# Guess the Mutant: A Binder Against an HTH LytTR-Type Domain

The target is an HTH LytTR-type domain-containing protein from unclassified Paenibacillus.

Target sequence: MEIIGVKIEGRTGEEADFVIFPIHSVNYISMFSIGKSAEPLPAFHTTNGSYVPIVTLRDLSVALKQFGFTYYDKSTLVNKNRIKGRKRDKGVLIVTFVDNSEIAVAGRSRYR

Starting binder sequence: QNPPSFSKPEQKDFKKSLLKAKEHFTKKRKETKKLVDEEIAKGETNTPKYFDLSDELDMYKEALTNIDKYIGYIDQ

Co-folded model of the target and the binder:
Amino acid sequence: MEIIGVKIEGRTGEEADFVIFPIHSVNYISMFSIGKSAEPLPAFHTTNGSYVPIVTLRDLSVALKQFGFTYYDKSTLVNKNRIKGRKRDKGVLIVTFVDNSEIAVAGRSRYR
Amino acid sequence: QNPPSFSKPEQKDFKKSLLKAKEHFTKKRKETKKLVDEEIAKGETNTPKYFDLSDELDMYKEALTNIDKYIGYIDQ
Repeated sequence: MEIIGVKIEGRTGEEADFVIFPIHSVNYISMFSIGKSAEPLPAFHTTNGSYVPIVTLRDLSVALKQFGFTYYDKSTLVNKNRIKGRKRDKGVLIVTFVDNSEIAVAGRSRYR
Repeated sequence: QNPPSFSKPEQKDFKKSLLKAKEHFTKKRKETKKLVDEEIAKGETNTPKYFDLSDELDMYKEALTNIDKYIGYIDQ
């Protein structure tokens, strides 16, 4: 199950700007827009960068549940299979992924 | 709750990456189409190789469609 994406940050204008990565390597998904009036897109966040998809799964919502994604915020899907740890800090949930990257989210119970 | 988005200068920069991707996937589509056509000419259209090539071709077509859509958002 692979996705092709284009880097949101750190682009060089060369072929390294777009990559193929498997869905299971994604830590979390958030929303992103190319422009203010453009339709929001999923942004895929991996150890190697954050990406806007140009190829993705036909039935993404079903596939994401199968790969362990669940809402931890109203617009943030977290891959439970890539969680190293969680802690509550000052009213937010800090999720640490297996690559030691972190995000702050509201928590799972609000968005089931 | 507006999602983050590119500024106008960032959109212009992102378009350069989209055009590079368009060049790459146009070449991949043409190369893969040739391989698919070769399997068709051999009559080998019910094989794992043919199905894998056909799936790969469909993937490149999807990439190009989305690249053009995103360029359209930038060019308006």

Every structure and every binding effect below was computed by a model, not measured in a laboratory.

## 1. Proline 4 and phenylalanine 14

Q: The starting design is the first incumbent. Its mutant carries proline 4 to leucine, in the binder's opening loop, and phenylalanine 14 to glutamine, on its first helix. Does this pair impair binding to the target?

A: Yes, predicted binding is badly impaired, and the incumbent stays. In the incumbent, Pro4 lies against the target's Phe32 and shares a backbone-to-backbone hydrogen bond with its Ser33. Phe14 packs against the target's Val6, Arg11 and Ile34. The mutant's own pose is too uncertain to read new contacts from. Glutamine is polar where an aromatic ring met largely greasy neighbours, which may contribute, but the two mutations can't be separated.

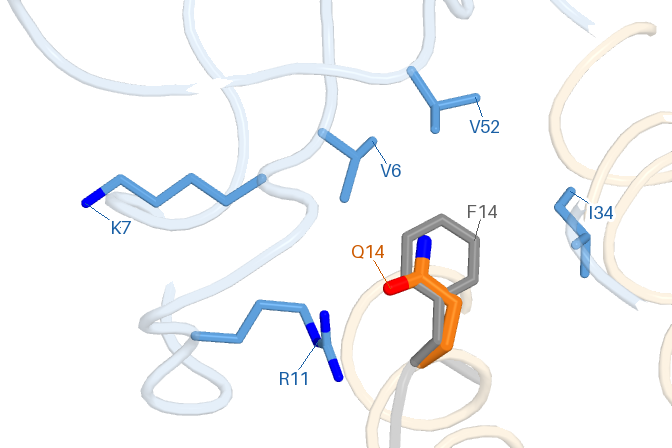
Proline 4 to leucine with phenylalanine 14 to glutamine: a close-up at position 14, with the mutant laid onto the earlier pose, the old side chain gray, the new one orange, and target residues including Val6, Arg11 and Ile34 blue. Here and below, any dashes link polar atoms that lie close in one sampled model; some don't hold up in repeat predictions, and the text doesn't count them.

## 2. Proline 4 and phenylalanine 25

Q: Choose one label for proline 4 to histidine combined with phenylalanine 25 to tyrosine, the latter on the binder's first helix: beneficial, detrimental or neutral.

A: Detrimental, by a large predicted margin; neither mutation is kept. His4 keeps the backbone hydrogen bond with the target's Ser33 but loses the packing on Phe32. Nearby, the binder's Pro3 loses Met31 and Pro40, and Ser5 loses Gly35. Tyr25 still touches the target's Ile4, Phe18 and Ile54, just as Phe25 does. A plausible reason is that histidine, being more polar than proline, suits the greasy Phe32 less well. The tyrosine may also carry some of the blame.

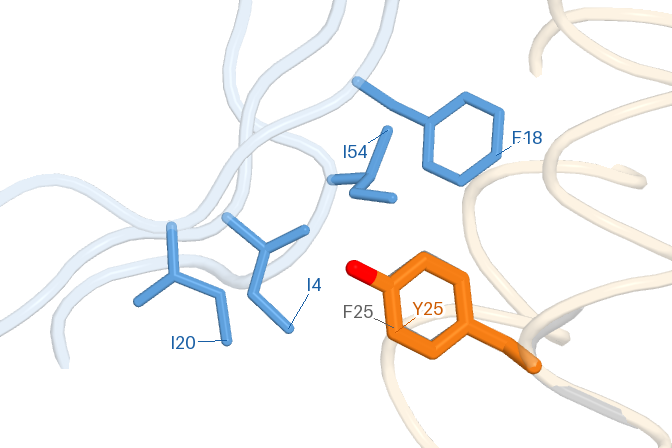
Phenylalanine 25 to tyrosine, shown with the target's Ile4, Phe18, Ile20 and Ile54.

## 3. Aspartate 52

Q: True or false: with aspartate 52 to asparagine, on the binder's second helix, the mutant no longer binds the target as well as the incumbent.

A: False; it is predicted to bind better, and it becomes the new incumbent. Asn52 is carried forward. The mutation removes a negative charge while keeping a side chain of similar size. Neither Asp52 nor Asn52 makes a steady contact with the target, so the contacts don't explain the gain.

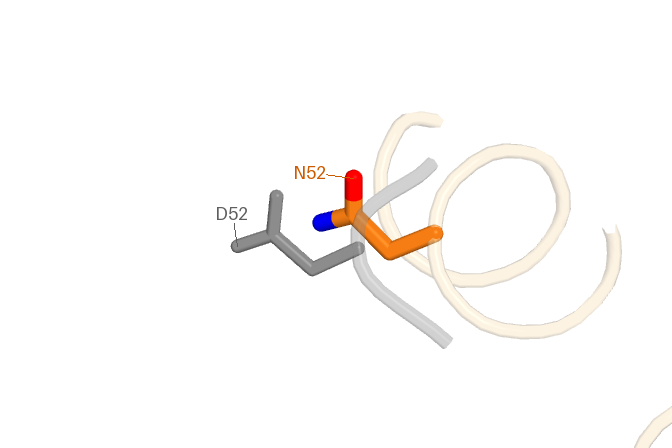
Aspartate 52 to asparagine, with no target residue close enough to be drawn.

## 4. Histidine 24

Q: What does histidine 24 to phenylalanine, on the first helix, do to the binder's affinity for the target?

A: It lowers the predicted affinity by a large margin, so His24 stays. Both side chains pack on the target's Phe18, and no other contact changes. The acidic Glu15 of the target is close by. One possible reason is that phenylalanine gives up histidine's polar character beside that charged neighbour.

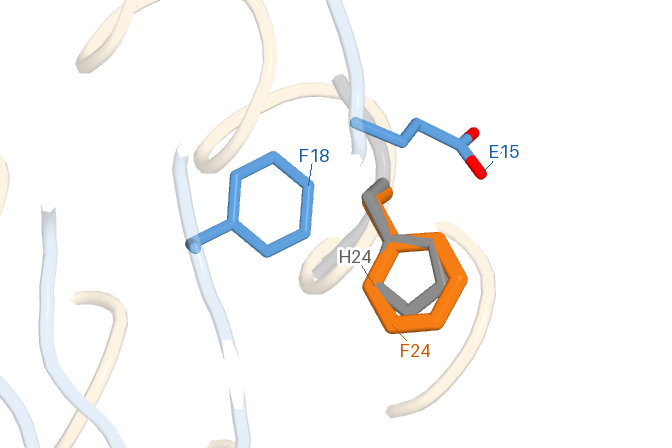
Histidine 24 to phenylalanine, shown with the target's Glu15 and Phe18.

## 5. Alanine 63

Q: Does alanine 63 to methionine, on the second helix, impair binding to the target?

A: Yes, predicted binding is strongly impaired, and Ala63 is retained. Ala63 touches only the target's Ile54, whereas Met63 reaches Ile4, Ile54 and Val55. The binder's Tyr73 also gains a hydrogen bond to the target's Glu39. In exchange, the binder's Phe25 loses Ile4 and its Met59 loses Val55. The larger side chain seems to take over surface its neighbours were already using.

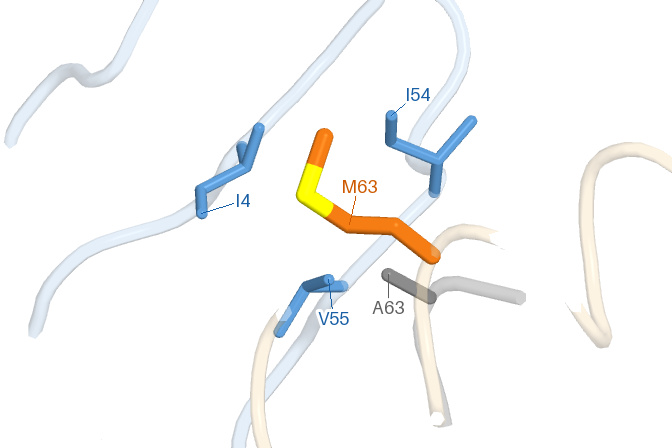
Alanine 63 to methionine, shown with the target's Ile4, Ile54 and Val55.

## 6. Alanine 63 and asparagine 66

Q: Choose one label for alanine 63 to isoleucine combined with asparagine 66 to valine, both on the second helix: beneficial, detrimental or neutral.

A: Detrimental; the mutant is predicted to bind less well, and the incumbent stands. Ile63 and Val66 both pack on the target's Ile54 and Val55. But Asn66 had hydrogen-bonded to the backbone of Ile54, and valine's side chain cannot. The binder's Met59 loses Val55, while Glu62 loses both Val55 and its hydrogen bond to the backbone of Thr56. The lost polar contacts may outweigh the added greasy ones, though the share due to each mutation is unknown.

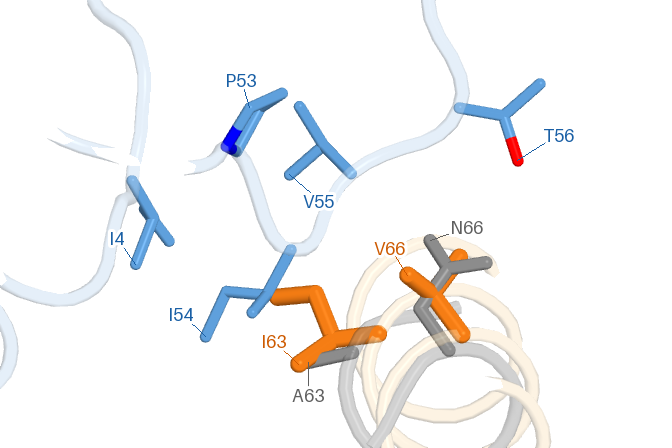
Alanine 63 to isoleucine and asparagine 66 to valine, shown with target residues including Ile4, Ile54, Val55 and Thr56.

## 7. Lysine 12 and aspartate 13

Q: True or false: with lysine 12 to glutamine and aspartate 13 to serine, both on the first helix, the mutant no longer binds the target as well as the incumbent.

A: False; it is predicted to bind better, and both mutations are carried forward. Position 12 has no steady target contact before or after. At position 13, a salt bridge with the target's Arg11 gives way to a hydrogen bond from Ser13 to the same residue. The binder's Glu10 gains a backbone hydrogen bond to Arg11, and Lys16 now packs on Gly13. These additions may compensate for the lost charge pairing, but the credit can't be divided between the two mutations.

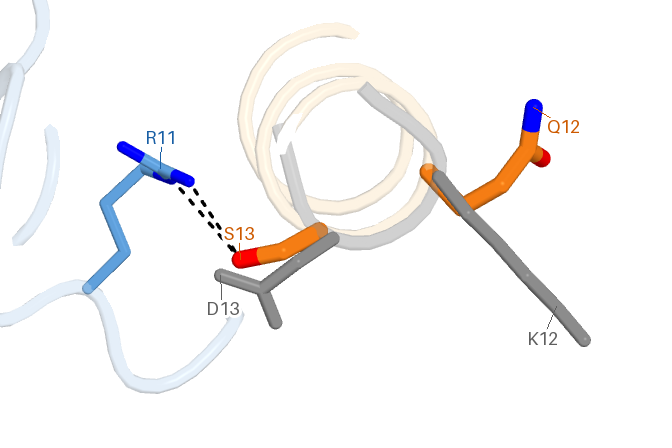
Lysine 12 to glutamine and aspartate 13 to serine, shown with the target's Arg11.

## 8. Lysine 30 and threonine 65

Q: What do lysine 30 to alanine, on the first helix, and threonine 65 to valine, on the second, do to the binder's affinity for the target?

A: Nothing meaningful; predicted affinity holds steady, and the incumbent is kept. Neither position has a steady target contact before or after. The mutations trade a charged and a polar side chain for greasy ones, apparently too far from the target to matter.

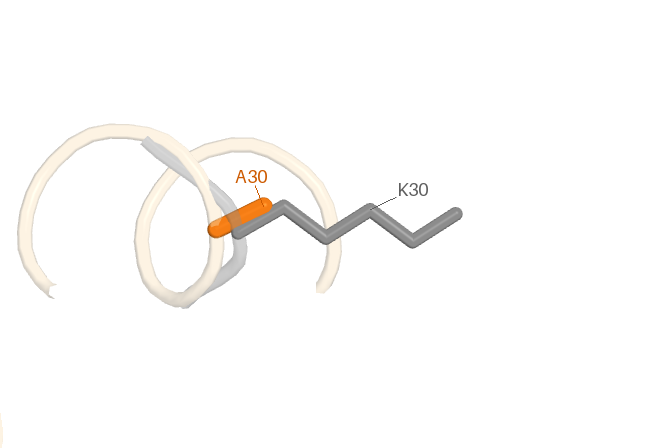
Lysine 30 to alanine, with no target residue close enough to be drawn.

## 9. Serine 5 and phenylalanine 6

Q: Does the pair serine 5 to threonine and phenylalanine 6 to histidine, in the opening loop, impair binding to the target?

A: Yes, predicted binding is severely impaired, and neither mutation is kept. Thr5 hydrogen-bonds to the backbone of the target's Ser33, Ile34 and Gly35. His6 gains a hydrogen bond to the backbone of Ile8, but loses its packing on Arg11 and Ile34 and its backbone pairing with Ser33. Elsewhere, the binder's Pro4 loses Phe32, Lys16 loses Gly13, and Lys20 loses its salt bridge with Glu14; Leu18 gains Val6. Histidine's polarity may suit this largely greasy site poorly, though threonine could share the fault.

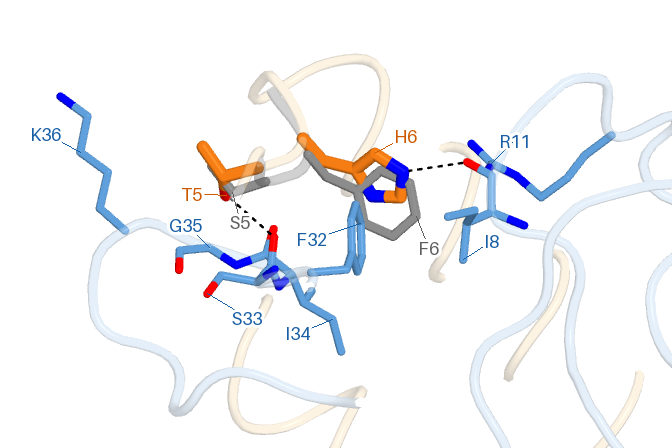
Serine 5 to threonine and phenylalanine 6 to histidine, shown with target residues including Ile8, Arg11, Phe32, Ser33 and Ile34.

## 10. Glutamate 44

Q: Choose one label for glutamate 44 to lysine, in the loop between the binder's helices: beneficial, detrimental or neutral.

A: Neutral, by prediction; the incumbent keeps Glu44. The mutation reverses a charge, yet neither side chain has a steady contact with the target. That distance probably explains why so marked a chemical change matters so little.

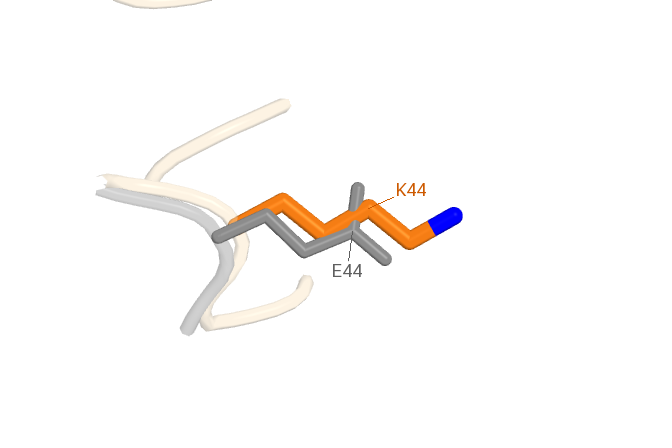
Glutamate 44 to lysine, with no target residue close enough to be drawn.

## 11. Serine 5 and phenylalanine 6 again

Q: True or false: with serine 5 to asparagine and phenylalanine 6 to leucine, the mutant no longer binds the target as well as the incumbent.

A: True; it is predicted to bind far less well, and the incumbent remains. Asn5 makes only marginal contact with the target's Ser33 and Gly35. Leu6 keeps Phe32, Ile34 and the backbone hydrogen bond with Ser33, but loses Ile8 and Arg11. The binder's Glu10, Ser13 and Phe14 also lose their contacts with Arg11. New packing by Phe14 on Ile8, Leu18 on Val6 and Lys20 on Asp17 doesn't rescue the prediction. Leucine, smaller and not aromatic, may cover this site less fully, but asparagine changed alongside it.

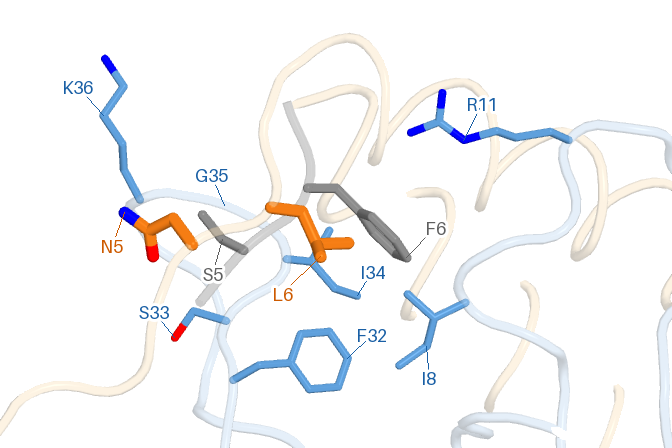
Serine 5 to asparagine and phenylalanine 6 to leucine, shown with target residues including Ile8, Arg11, Phe32, Ser33 and Ile34.

## 12. Phenylalanine 6 and lysine 16

Q: What do phenylalanine 6 to tyrosine, in the loop, and lysine 16 to serine, on the first helix, do to the binder's affinity for the target?

A: They lower the predicted affinity greatly, so both are dropped. Tyr6 gains hydrogen bonds to Arg11 and to the backbone of Ile8, and keeps Phe32, Ile34 and the backbone pairing with Ser33. It no longer packs on Ile8 or Arg11. Ser16 loses Lys16's contact with the target's Gly13. The binder's Pro4 loses Phe32, and Lys20 loses Glu14 altogether; Leu18 gains Val6. Serine's shorter side chain may explain the loss at position 16, but the overall drop can't be assigned to either mutation.

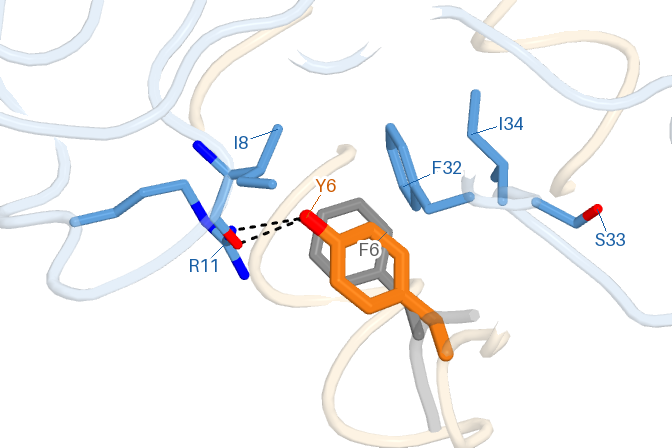
Phenylalanine 6 to tyrosine, shown with the target's Ile8, Arg11, Phe32, Ser33 and Ile34.

## 13. Histidine 24 again

Q: The incumbent now carries Gln12, Ser13 and Asn52. Does histidine 24 to phenylalanine impair its binding to the target?

A: Yes, predicted binding is impaired, and His24 stays. Phe24 packs on the target's Phe18, as His24 does, and adds contact with Glu15. As before, a greasy ring beside an acidic residue may be a poor match, even where the two touch.

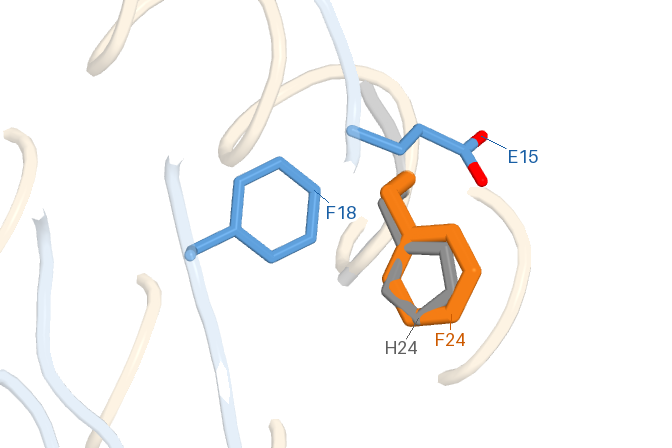
Histidine 24 to phenylalanine in the later incumbent, shown with the target's Glu15 and Phe18.

## 14. Glutamate 10 and alanine 21

Q: Choose one label for glutamate 10 to aspartate combined with alanine 21 to serine, both on the first helix: beneficial, detrimental or neutral.

A: Detrimental, with a large predicted loss; neither is adopted. Asp10 keeps the backbone hydrogen bond to the target's Arg11 and adds a salt bridge with it. Ser21 still packs on Phe18. The binder's Gln76 gains a hydrogen bond to Ser37, while Lys20 loses its salt bridge with Glu14. That lost charge pairing may matter, but the contacts don't clearly account for so large a drop.

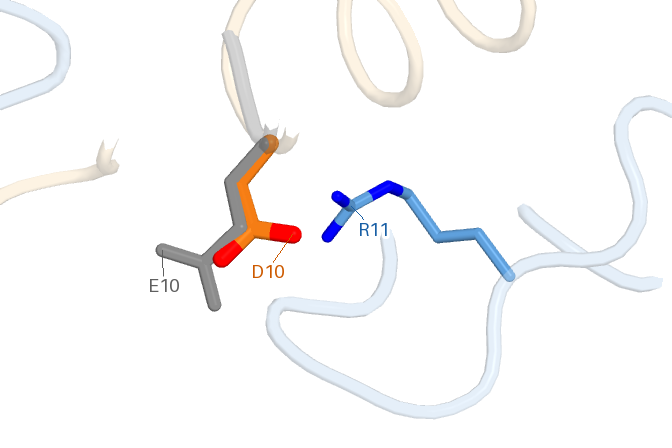
Glutamate 10 to aspartate, shown with the target's Arg11.

## 15. Serine 13

Q: True or false: with serine 13 to tyrosine, on the first helix, the mutant no longer binds the target as well as the incumbent.

A: True; it is predicted to bind far less well, and Ser13 is kept. Ser13 hydrogen-bonds to the target's Arg11. Tyr13 instead hydrogen-bonds to that residue's backbone and packs on it. Meanwhile the binder's Phe14 loses Val52, and Lys20 loses its salt bridge with Glu14. Tyrosine's much greater bulk may disturb these neighbouring contacts.

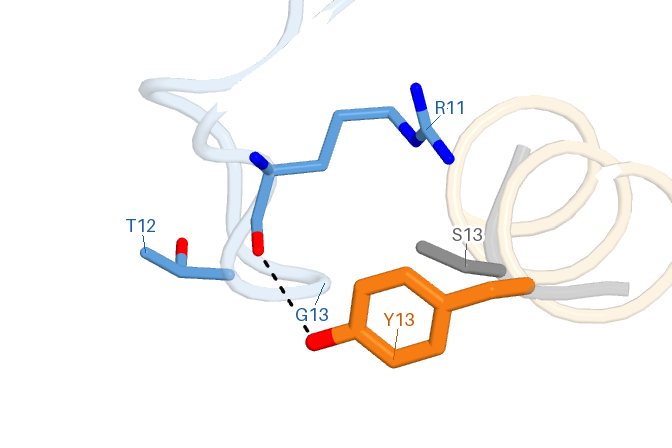
Serine 13 to tyrosine, shown with the target's Arg11, Thr12 and Gly13.

## 16. Valine 36 and alanine 63

Q: What do valine 36 to isoleucine, on the first helix, and alanine 63 to methionine, on the second, do to the binder's affinity for the target?

A: They lower the predicted affinity by a large margin, and the incumbent holds. Position 36 has no steady target contact either way. Met63 again spreads from Ile54 to Ile4 and Val55, while the binder's Met59 loses both of those residues and Glu62 loses Val55. Glu62 gains Thr56, His24 gains Glu15, and Gln76 gains a hydrogen bond to Ser37. Methionine's size again looks like the likelier problem, since it also fared badly alone in an earlier incumbent.

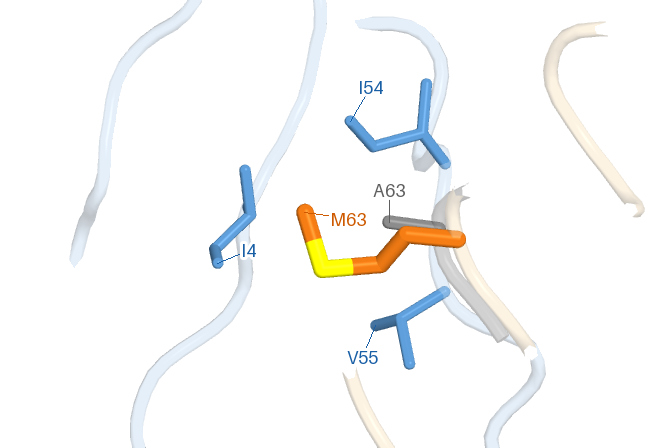
Alanine 63 to methionine, shown with the target's Ile4, Ile54 and Val55.

## 17. Serine 5 and tyrosine 73

Q: Does the pair serine 5 to aspartate, in the loop, and tyrosine 73 to asparagine, on the second helix, impair binding to the target?

A: Yes, predicted binding is strongly impaired, and neither mutation is kept. Asp5 packs on the target's Phe32 and hydrogen-bonds with the backbone of Ser33, but loses Gly35. Pro4 and Phe6 lose their backbone hydrogen bonds with Ser33, and Pro3 loses Pro40. Asn73 keeps Ala38 but loses Ile34; His24 gains Glu15. Asparagine is smaller and more polar than tyrosine, which may explain the lost greasy contact, but the pair can't be untangled.

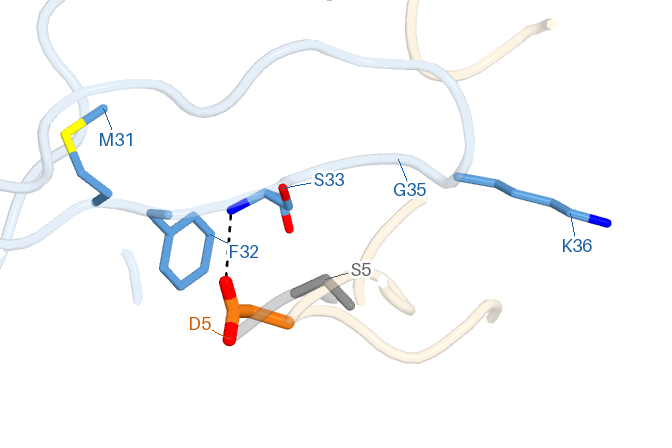
Serine 5 to aspartate, shown with target residues including Met31, Phe32, Ser33 and Gly35.

## The best design

The overall best is the incumbent carrying lysine 12 to glutamine, aspartate 13 to serine and aspartate 52 to asparagine. It is predicted to bind far better than the starting design.

Final binder sequence: QNPPSFSKPEQQSFKKSLLKAKEHFTKKRKETKKLVDEEIAKGETNTPKYFNLSDELDMYKEALTNIDKYIGYIDQ

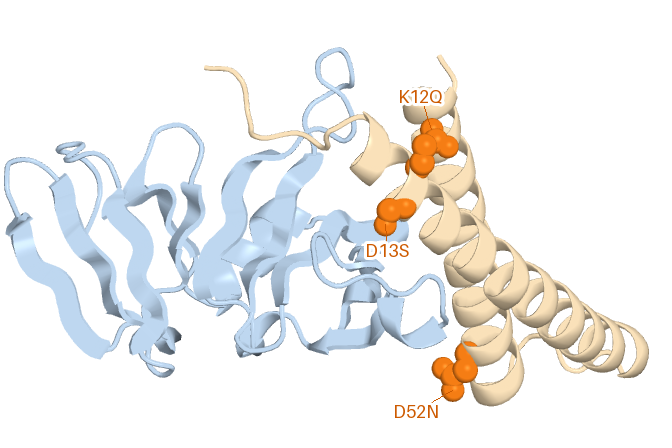
The whole final complex, with the target pale blue, the binder pale orange, and the side chains that differ from the start shown as orange spheres.

## What this target wants from a binder

The predictions favor a compact loop, residues 3 to 6, against the target's Phe32 and Ser33. Pro4 and Ser5 are worth keeping, though every mutation tested there came with a partner. Phe6 looks best as phenylalanine: histidine, leucine and tyrosine all accompany large predicted losses, again with partners.

On the first helix, position 13 favors a small polar side chain near Arg11. Serine arrived in a winning pair, and tyrosine alone did badly. His24 should not become phenylalanine, which alone lowered predicted binding twice. Phe14 and Phe25 supply greasy contact, and Lys20 pairs with the acidic Glu14; the evidence for these is less direct.

On the second helix, position 63 favors small alanine. Methionine failed alone and in a pair, and isoleucine failed in a pair. Asn66 offers a hydrogen bond to the backbone of Ile54, and Tyr73 offers greasy contact, but neither was tested alone.

Avoid bulk where neighbours already fill the surface, and don't assume that more contacts mean better predicted binding. Positions without target contact can be neutral, as at 44, or helpful, as at 52, where the reason remains unclear.